# Shaping a Minibinder for a PAS Domain

A phenylalanine sits in a loop of the target, a PAS domain-containing protein from Eubacteriales, and side chains from a 94-residue minibinder gather around its ring.

Target sequence: MDFGEVFKDISAGILVTDADFNVVWANTFEEDFYGKPVMGLWSVECHKEENRQKIADFVARFRSGELKSFTKIAFGMVITYSSYFKDGEFAGMVRTRIYLPEGADAKETAHYPK

Starting binder: GYSRADEDEFVRESGLDERTGRRLVRQLRRIAERNGFTQRQFRRLNDIFAFALNASPALAEAVIRNHLRNLLGDDAAALIRRLAERLLRMYRAQ

A model of the two together, with the target as the first chain:
Amino acid sequence: MDFGEVFKDISAGILVTDADFNVVWANTFEEDFYGKPVMGLWSVECHKEENRQKIADFVARFRSGELKSFTKIAFGMVITYSSYFKDGEFAGMVRTRIYLPEGADAKETAHYPK
Amino acid sequence: GYSRADEDEFVRESGLDERTGRRLVRQLRRIAERNGFTQRQFRRLNDIFAFALNASPALAEAVIRNHLRNLLGDDAAALIRRLAERLLRMYRAQ
């Protein structure tokens, strides 16, 4: 079974990065969200410049193992980042995204961990 | 009318200062009113712009273009998209 095929067209976004948050795989949901191919996106450069330090700190905390997951509610979505590992070493992150149900009234949470 | 709570949420999500965020969401409200948006469509418009303001300029423009077409259909989207792209550039320069 090819799990890439299993996850390609599900009704949730799945985006996989390397350890520097460069996109190395993404499903159709993610490509439809951006309206273009996403390879090479989701790096420090994809965020506005004033957020670069927060993103660097976020990545460093995942690399160190201080954080292994972080979930937020923003932009009408539940968004979760999760670490993955190769041979025991931090290899990058998987981001999942799911729209909130129609009519849901969920409050935004912090975009970055304290 | 449109919910004040939705406008408050936009200002918080946008990352803009209070005065600038309020000015932008008022312009989004005028767009929504002129086009007869439901409260759900207004909320979606706000979410699209808040996301775009937190992204790089090139990614923001792609997201706005893609989602406005989906929200409004092709015929109405071109004018509103040009206005939205202009607003994004203006507020991003702040």

That ring is target Phe75, met by binder helices 1 and 3, while binder helix 4 lies along target Phe33 and Tyr34. Nothing here is measured: the structures are predictions, and every verdict on binding is inferred from them. Each round alters the working design, the best one so far.

## 1. D47Y

Binder Asp47 rests against target Phe75. What happens if it becomes tyrosine? Predicted affinity is much higher, and D47Y enters the working design. Tyr47 touches target Phe75 and Gly76, and binder Arg12 gains a salt bridge to target Glu108. An aromatic ring probably suits this nonpolar patch better than a small polar group.

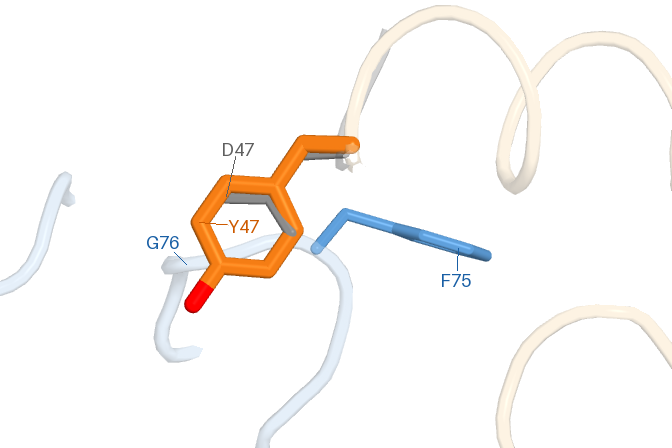
D47Y beside target Phe75 and Gly76, with the old side chain gray, the new one orange and target residues blue. Here and below, any dashes link polar atoms that lie close in one sampled model; the text goes by what most predictions agree on, which may be fewer bonds.

## 2. Y47N + A55N

Binder Tyr47 covers target Phe75 and Gly76, while binder Ala55 grazes target Cys46, His47 and Lys48. Can asparagine serve in both places? The pair is predicted to be harmful. Asn55 makes the same faint contacts, but Asn47 no longer reaches Gly76. Losing the ring is a plausible cause, though the substitutions cannot be separated.

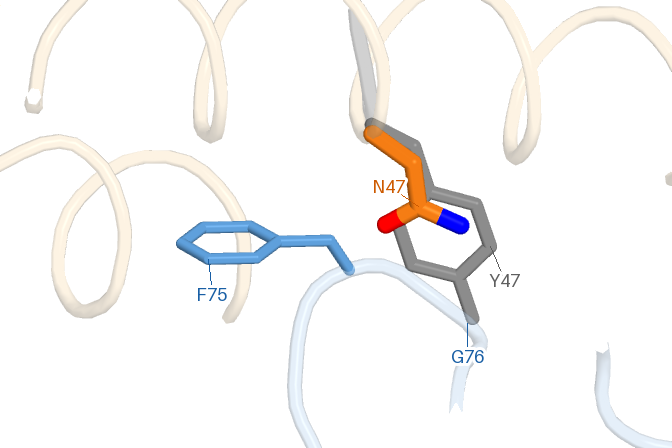
Y47N beside target Phe75 and Gly76.

## 3. H67L

In helix 4, binder His67 touches target Phe33 and hydrogen-bonds to its backbone. How does leucine compare? It is expected to give a much weaker binder. Leu67 contacts target Phe33 and Tyr34, but the hydrogen bond disappears, the binder shifts, and its Glu13 lets go of the target Phe75 backbone. The histidine's bond may help set the binder's orientation.

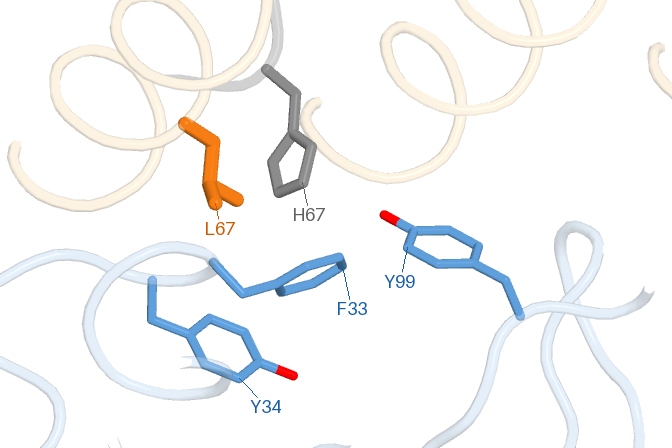
H67L with target Phe33, Tyr34 and Tyr99.

## 4. S56Q

Ser56, in a binder loop, hydrogen-bonds to the backbone of target Glu45 and Cys46. What does the longer glutamine do? Predicted affinity is lower. Gln56 leans on Cys46 without either bond, and the binder moves. A short side chain likely lets the two backbones approach each other.

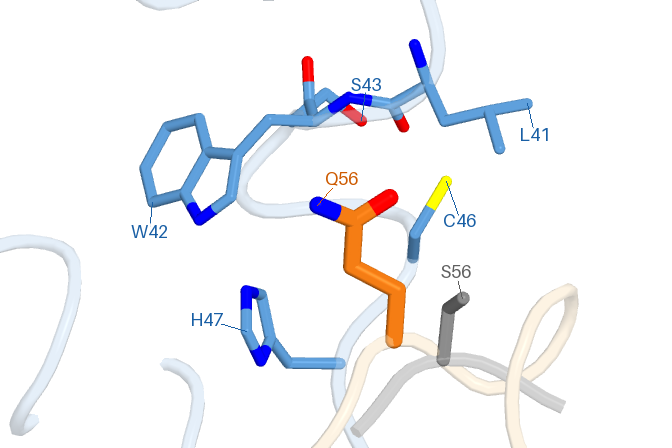
S56Q near target Leu41, Cys46 and His47, with the old binder laid onto the new pose.

## 5. F51P + L59V

Binder Phe51 nestles among target Phe33, Tyr34 and Phe75, and binder Leu59 meets target Tyr34 and Cys46. What follows from proline and valine in their places? Together they are predicted to be very harmful. The binder cannot be placed reliably, so there are no new contacts to read. Proline removes a central ring and tends to break helices, which makes it the likelier culprit, but valine may contribute.

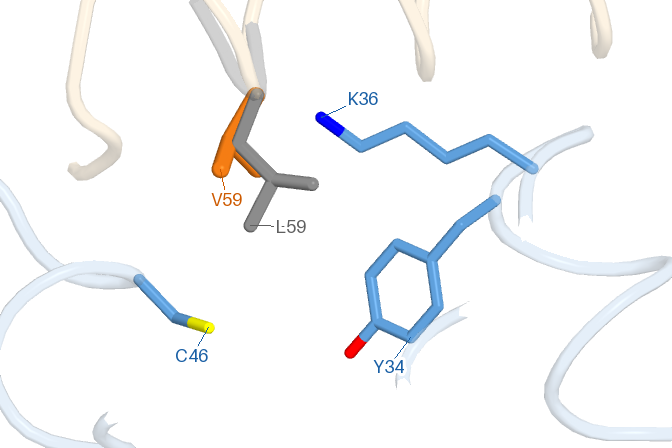
L59V near target Tyr34, Lys36 and Cys46, with the variant laid onto the earlier design's pose.

## 6. A62F

Binder Ala62, in helix 4, only brushes target Tyr34 and Lys36. What if phenylalanine stands here? This variant is expected to be a weaker binder. Phe62 reaches target Lys36 and Pro37, but the binder shifts and its Glu13 loses the hydrogen bond to target Phe75. There may be little room for a larger side chain.

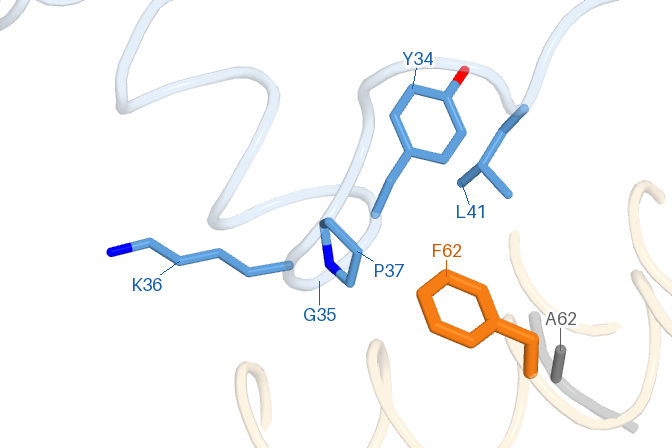
A62F near target Tyr34, Lys36 and Pro37, with the old binder laid onto the new pose.

## 7. R40N + L59Y

Binder Arg40 forms a salt bridge with target Glu102, and binder Leu59 sits against target Tyr34 and Cys46. How do asparagine and tyrosine fare there? The predicted affinity comes out lower. Asn40 trades the bridge for a hydrogen bond, while Tyr59 extends to target Lys36 and Leu41 and bonds to the target Pro37 backbone. These added contacts do not explain the decline, and neither substitution is tested alone.

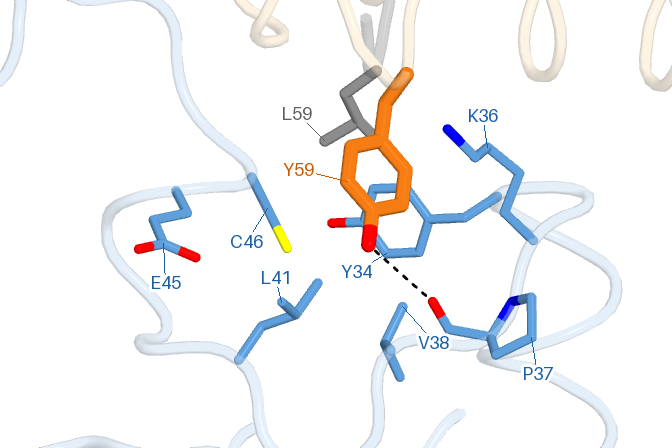
L59Y among target Tyr34, Lys36, Pro37, Leu41 and Cys46.

## 8. N54I

Binder Asn54, at the end of helix 3, borders target Phe75. Does isoleucine suit that spot? It is predicted to be strongly harmful. Ile54 still touches Phe75 and makes a backbone hydrogen bond with target Lys48, while binder Arg12 loses its salt bridge to target Glu108. The local contacts leave so large a drop unexplained.

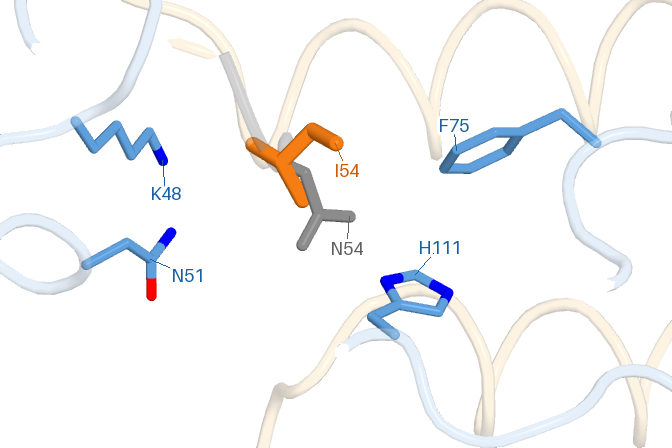
N54I with target Lys48, Asn51, Phe75 and His111.

## 9. R43K

Binder Arg43, in helix 3, hardly reaches target Glu102. Does it matter if lysine carries the charge instead? Predicted affinity is far lower, and no dependable arrangement of the complex emerges. Arginine's reach or richer hydrogen bonding may matter, but such a faint contact offers little explanation.

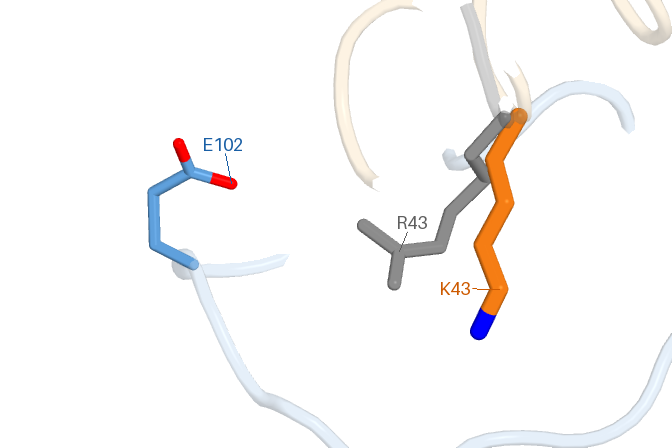
R43K near target Glu102.

## 10. A55T

From the binder's loop, Ala55 skims target Cys46, His47 and Lys48. What about threonine? The substitution is predicted to be harmful. Thr55 only brushes Cys46 and Lys48, and binder Glu13 loses touch with target Ala74. The loop may have trouble accommodating extra bulk, which would also fit round 2.

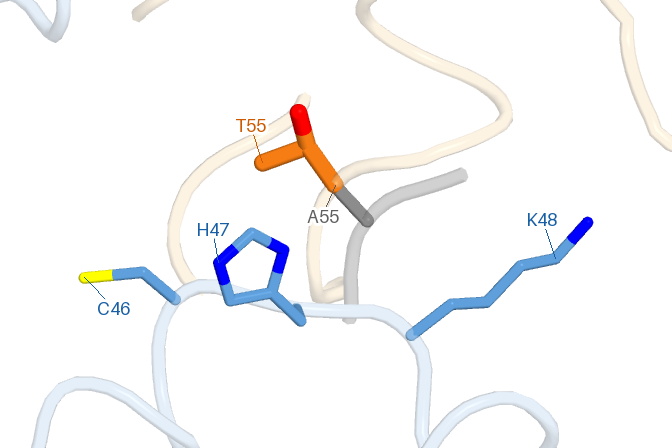
A55T beside target Cys46, His47 and Lys48.

## 11. A62D

Binder Ala62 lies just within reach of target Tyr34 and Lys36. How does a negative charge fare there? A weaker binder is expected. Asp62 does form a salt bridge with Lys36, but exposed bridges often barely repay the cost of shedding water. Taken with round 6, this suggests that the position prefers a small residue.

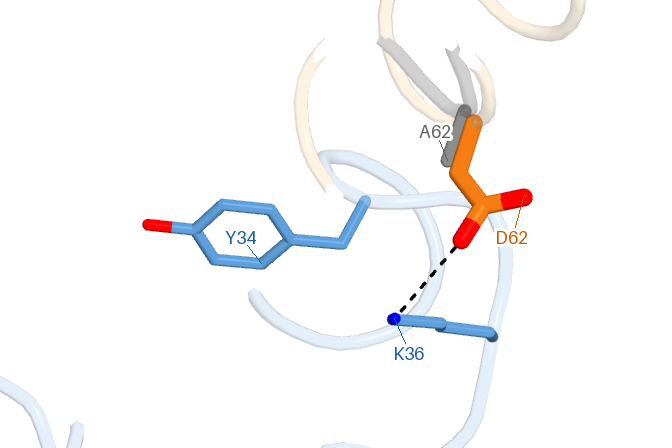
A62D beside target Tyr34 and Lys36.

## 12. H67F

Can phenylalanine replace binder His67, which lies against target Phe33 and bonds to its backbone? Predicted affinity is lower. Phe67 leaves Phe33 and merely grazes target Tyr34 as the binder shifts. Like leucine, it has no side-chain hydrogen bond to offer, which strengthens the case that this bond matters.

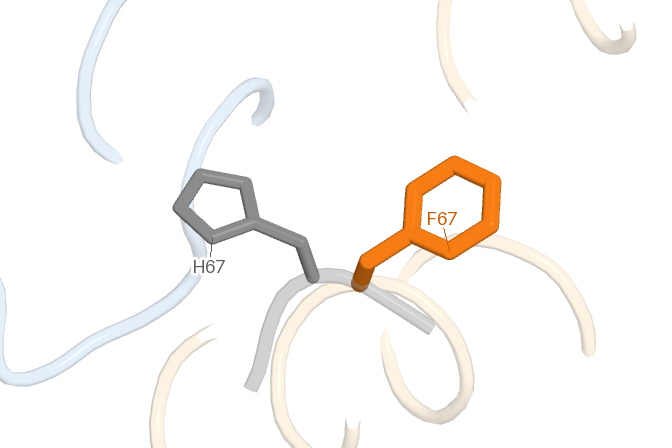
H67F, with the old binder laid onto the new pose and no target residue close enough to draw.

## 13. E9R

In helix 1, binder Glu9 makes glancing contact with target Glu108. What does reversing its charge do? The change is predicted to be helpful, and E9R joins D47Y in the working design. Arg9 forms a salt bridge with Glu108 and hydrogen-bonds to the backbone of target Ala106. Exchanging repulsion for attraction is the likely reason.

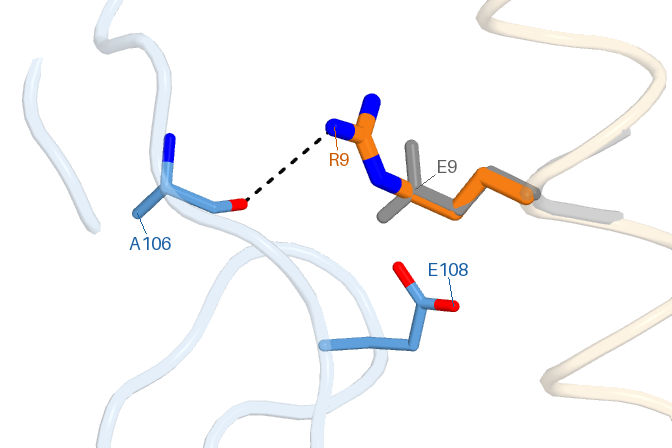
E9R with target Ala106 and Glu108.

## 14. L59I + N70K

Binder Leu59 now touches target Tyr34, while binder Asn70, farther along helix 4, has no lasting partner on the target. What do isoleucine and lysine bring? The result is expected to be a stronger binder, so both are carried forward. Ile59 contacts target Tyr34 and Cys46, Lys70 forms a salt bridge with target Asp32, and binder Ser56 regains its backbone bond to Cys46. Either substitution, or both, could account for the gain.

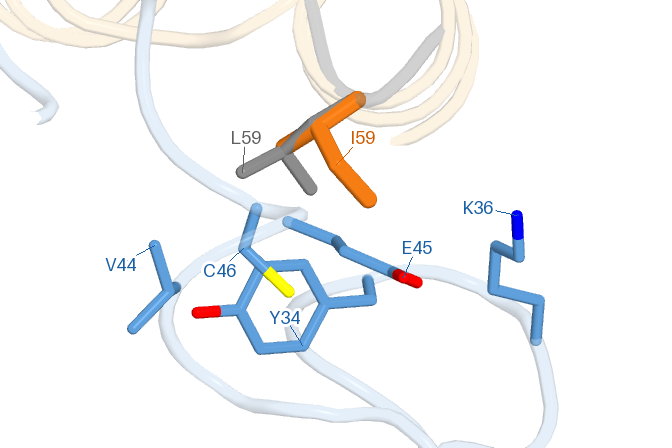
L59I among target Tyr34, Lys36, Val44, Glu45 and Cys46.

## 15. R40G

Binder Arg40, in helix 3, still pairs with target Glu102. What if its side chain is removed? Glycine is predicted to be harmless but no improvement, so the working design keeps arginine. Gly40 makes no steady contact, and binder Arg43 also loses a salt bridge to Glu102. These bridges appear dispensable here, hinting that binder Tyr59 is the burden in round 7.

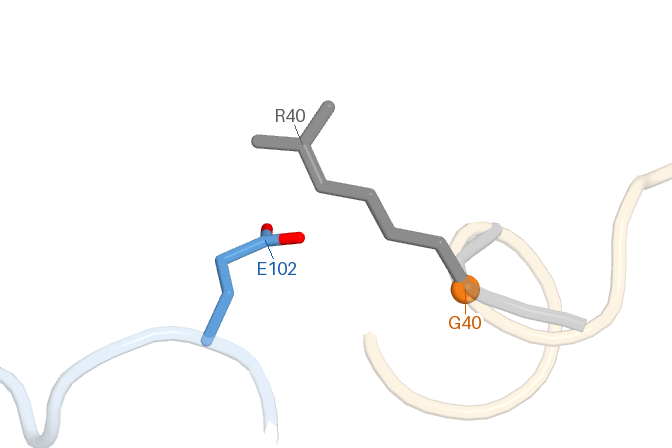
R40G near target Glu102.

## 16. A50S

Binder Ala50, in helix 3, sits against target Phe75. Does an added hydroxyl register? Predicted affinity is about the same, and alanine stays. Ser50 keeps the contact, probably because it is nearly as small.

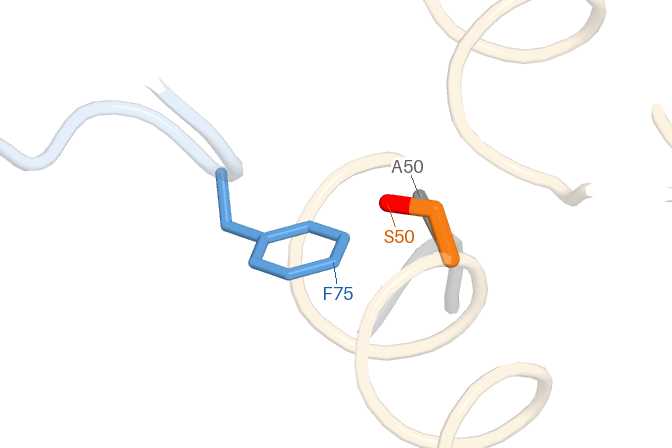
A50S beside target Phe75.

## 17. A55G

What if binder Ala55, lightly touching target Cys46, His47 and Lys48, shrinks to glycine? The variant is expected to bind about equally well, leaving the working design unchanged. Gly55 keeps the same light contacts, so smallness seems to count for more than the methyl group.

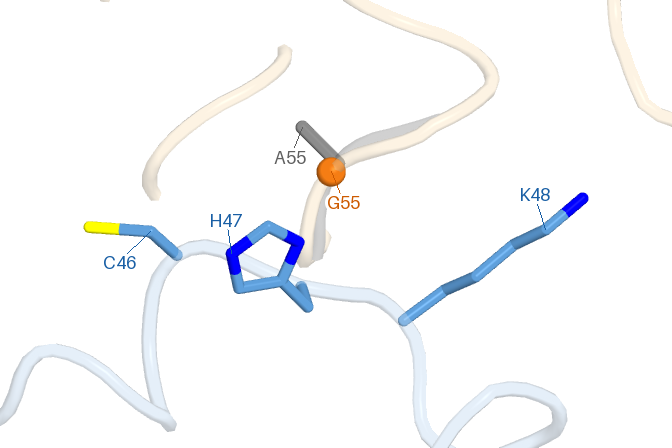
A55G beside target Cys46, His47 and Lys48.

## What this target wants

The best design overall carries E9R + D47Y + L59I + N70K, and its predicted affinity is much higher than that of the start.

Final binder: GYSRADEDRFVRESGLDERTGRRLVRQLRRIAERNGFTQRQFRRLNYIFAFALNASPAIAEAVIRNHLRKLLGDDAAALIRRLAERLLRMYRAQ

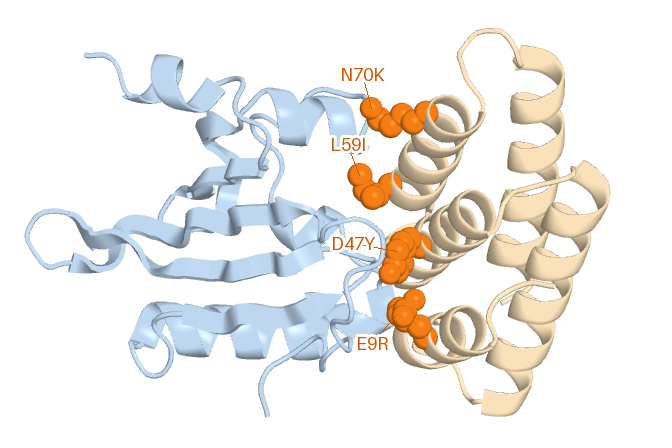
The final complex, with the target pale blue, the binder pale orange and side chains that differ from the start as orange spheres.

The predictions favor an aromatic core, with binder Tyr47 over target Phe75 and Gly76, and binder Phe51 spanning target Phe33, Tyr34 and Phe75. Around it they favor a small residue at binder position 50, asparagine at 54, and medium aliphatic side chains, as in binder Ile59 and Val63, against target Tyr34.

Hydrogen bonds to the target's backbone appear to position that core, notably from binder His67 to target Phe33 and from binder Ser56 to target Cys46. Binder Glu13 and Asn66 make similar bonds, though neither is varied. At the edges, the favored designs place positive charge near target Glu108 and Asp32. In the final model, binder Arg12 and Lys70 supply those bridges, and Arg9 no longer makes a steady contact. Binder Arg40 appears expendable, whereas arginine is strongly preferred to lysine at 43, for unclear reasons.

The predictions argue against enlarging binder positions 55, 56 and 62, putting nonpolar residues at 54 or 67 and, less certainly, placing proline at 51 or tyrosine at 59.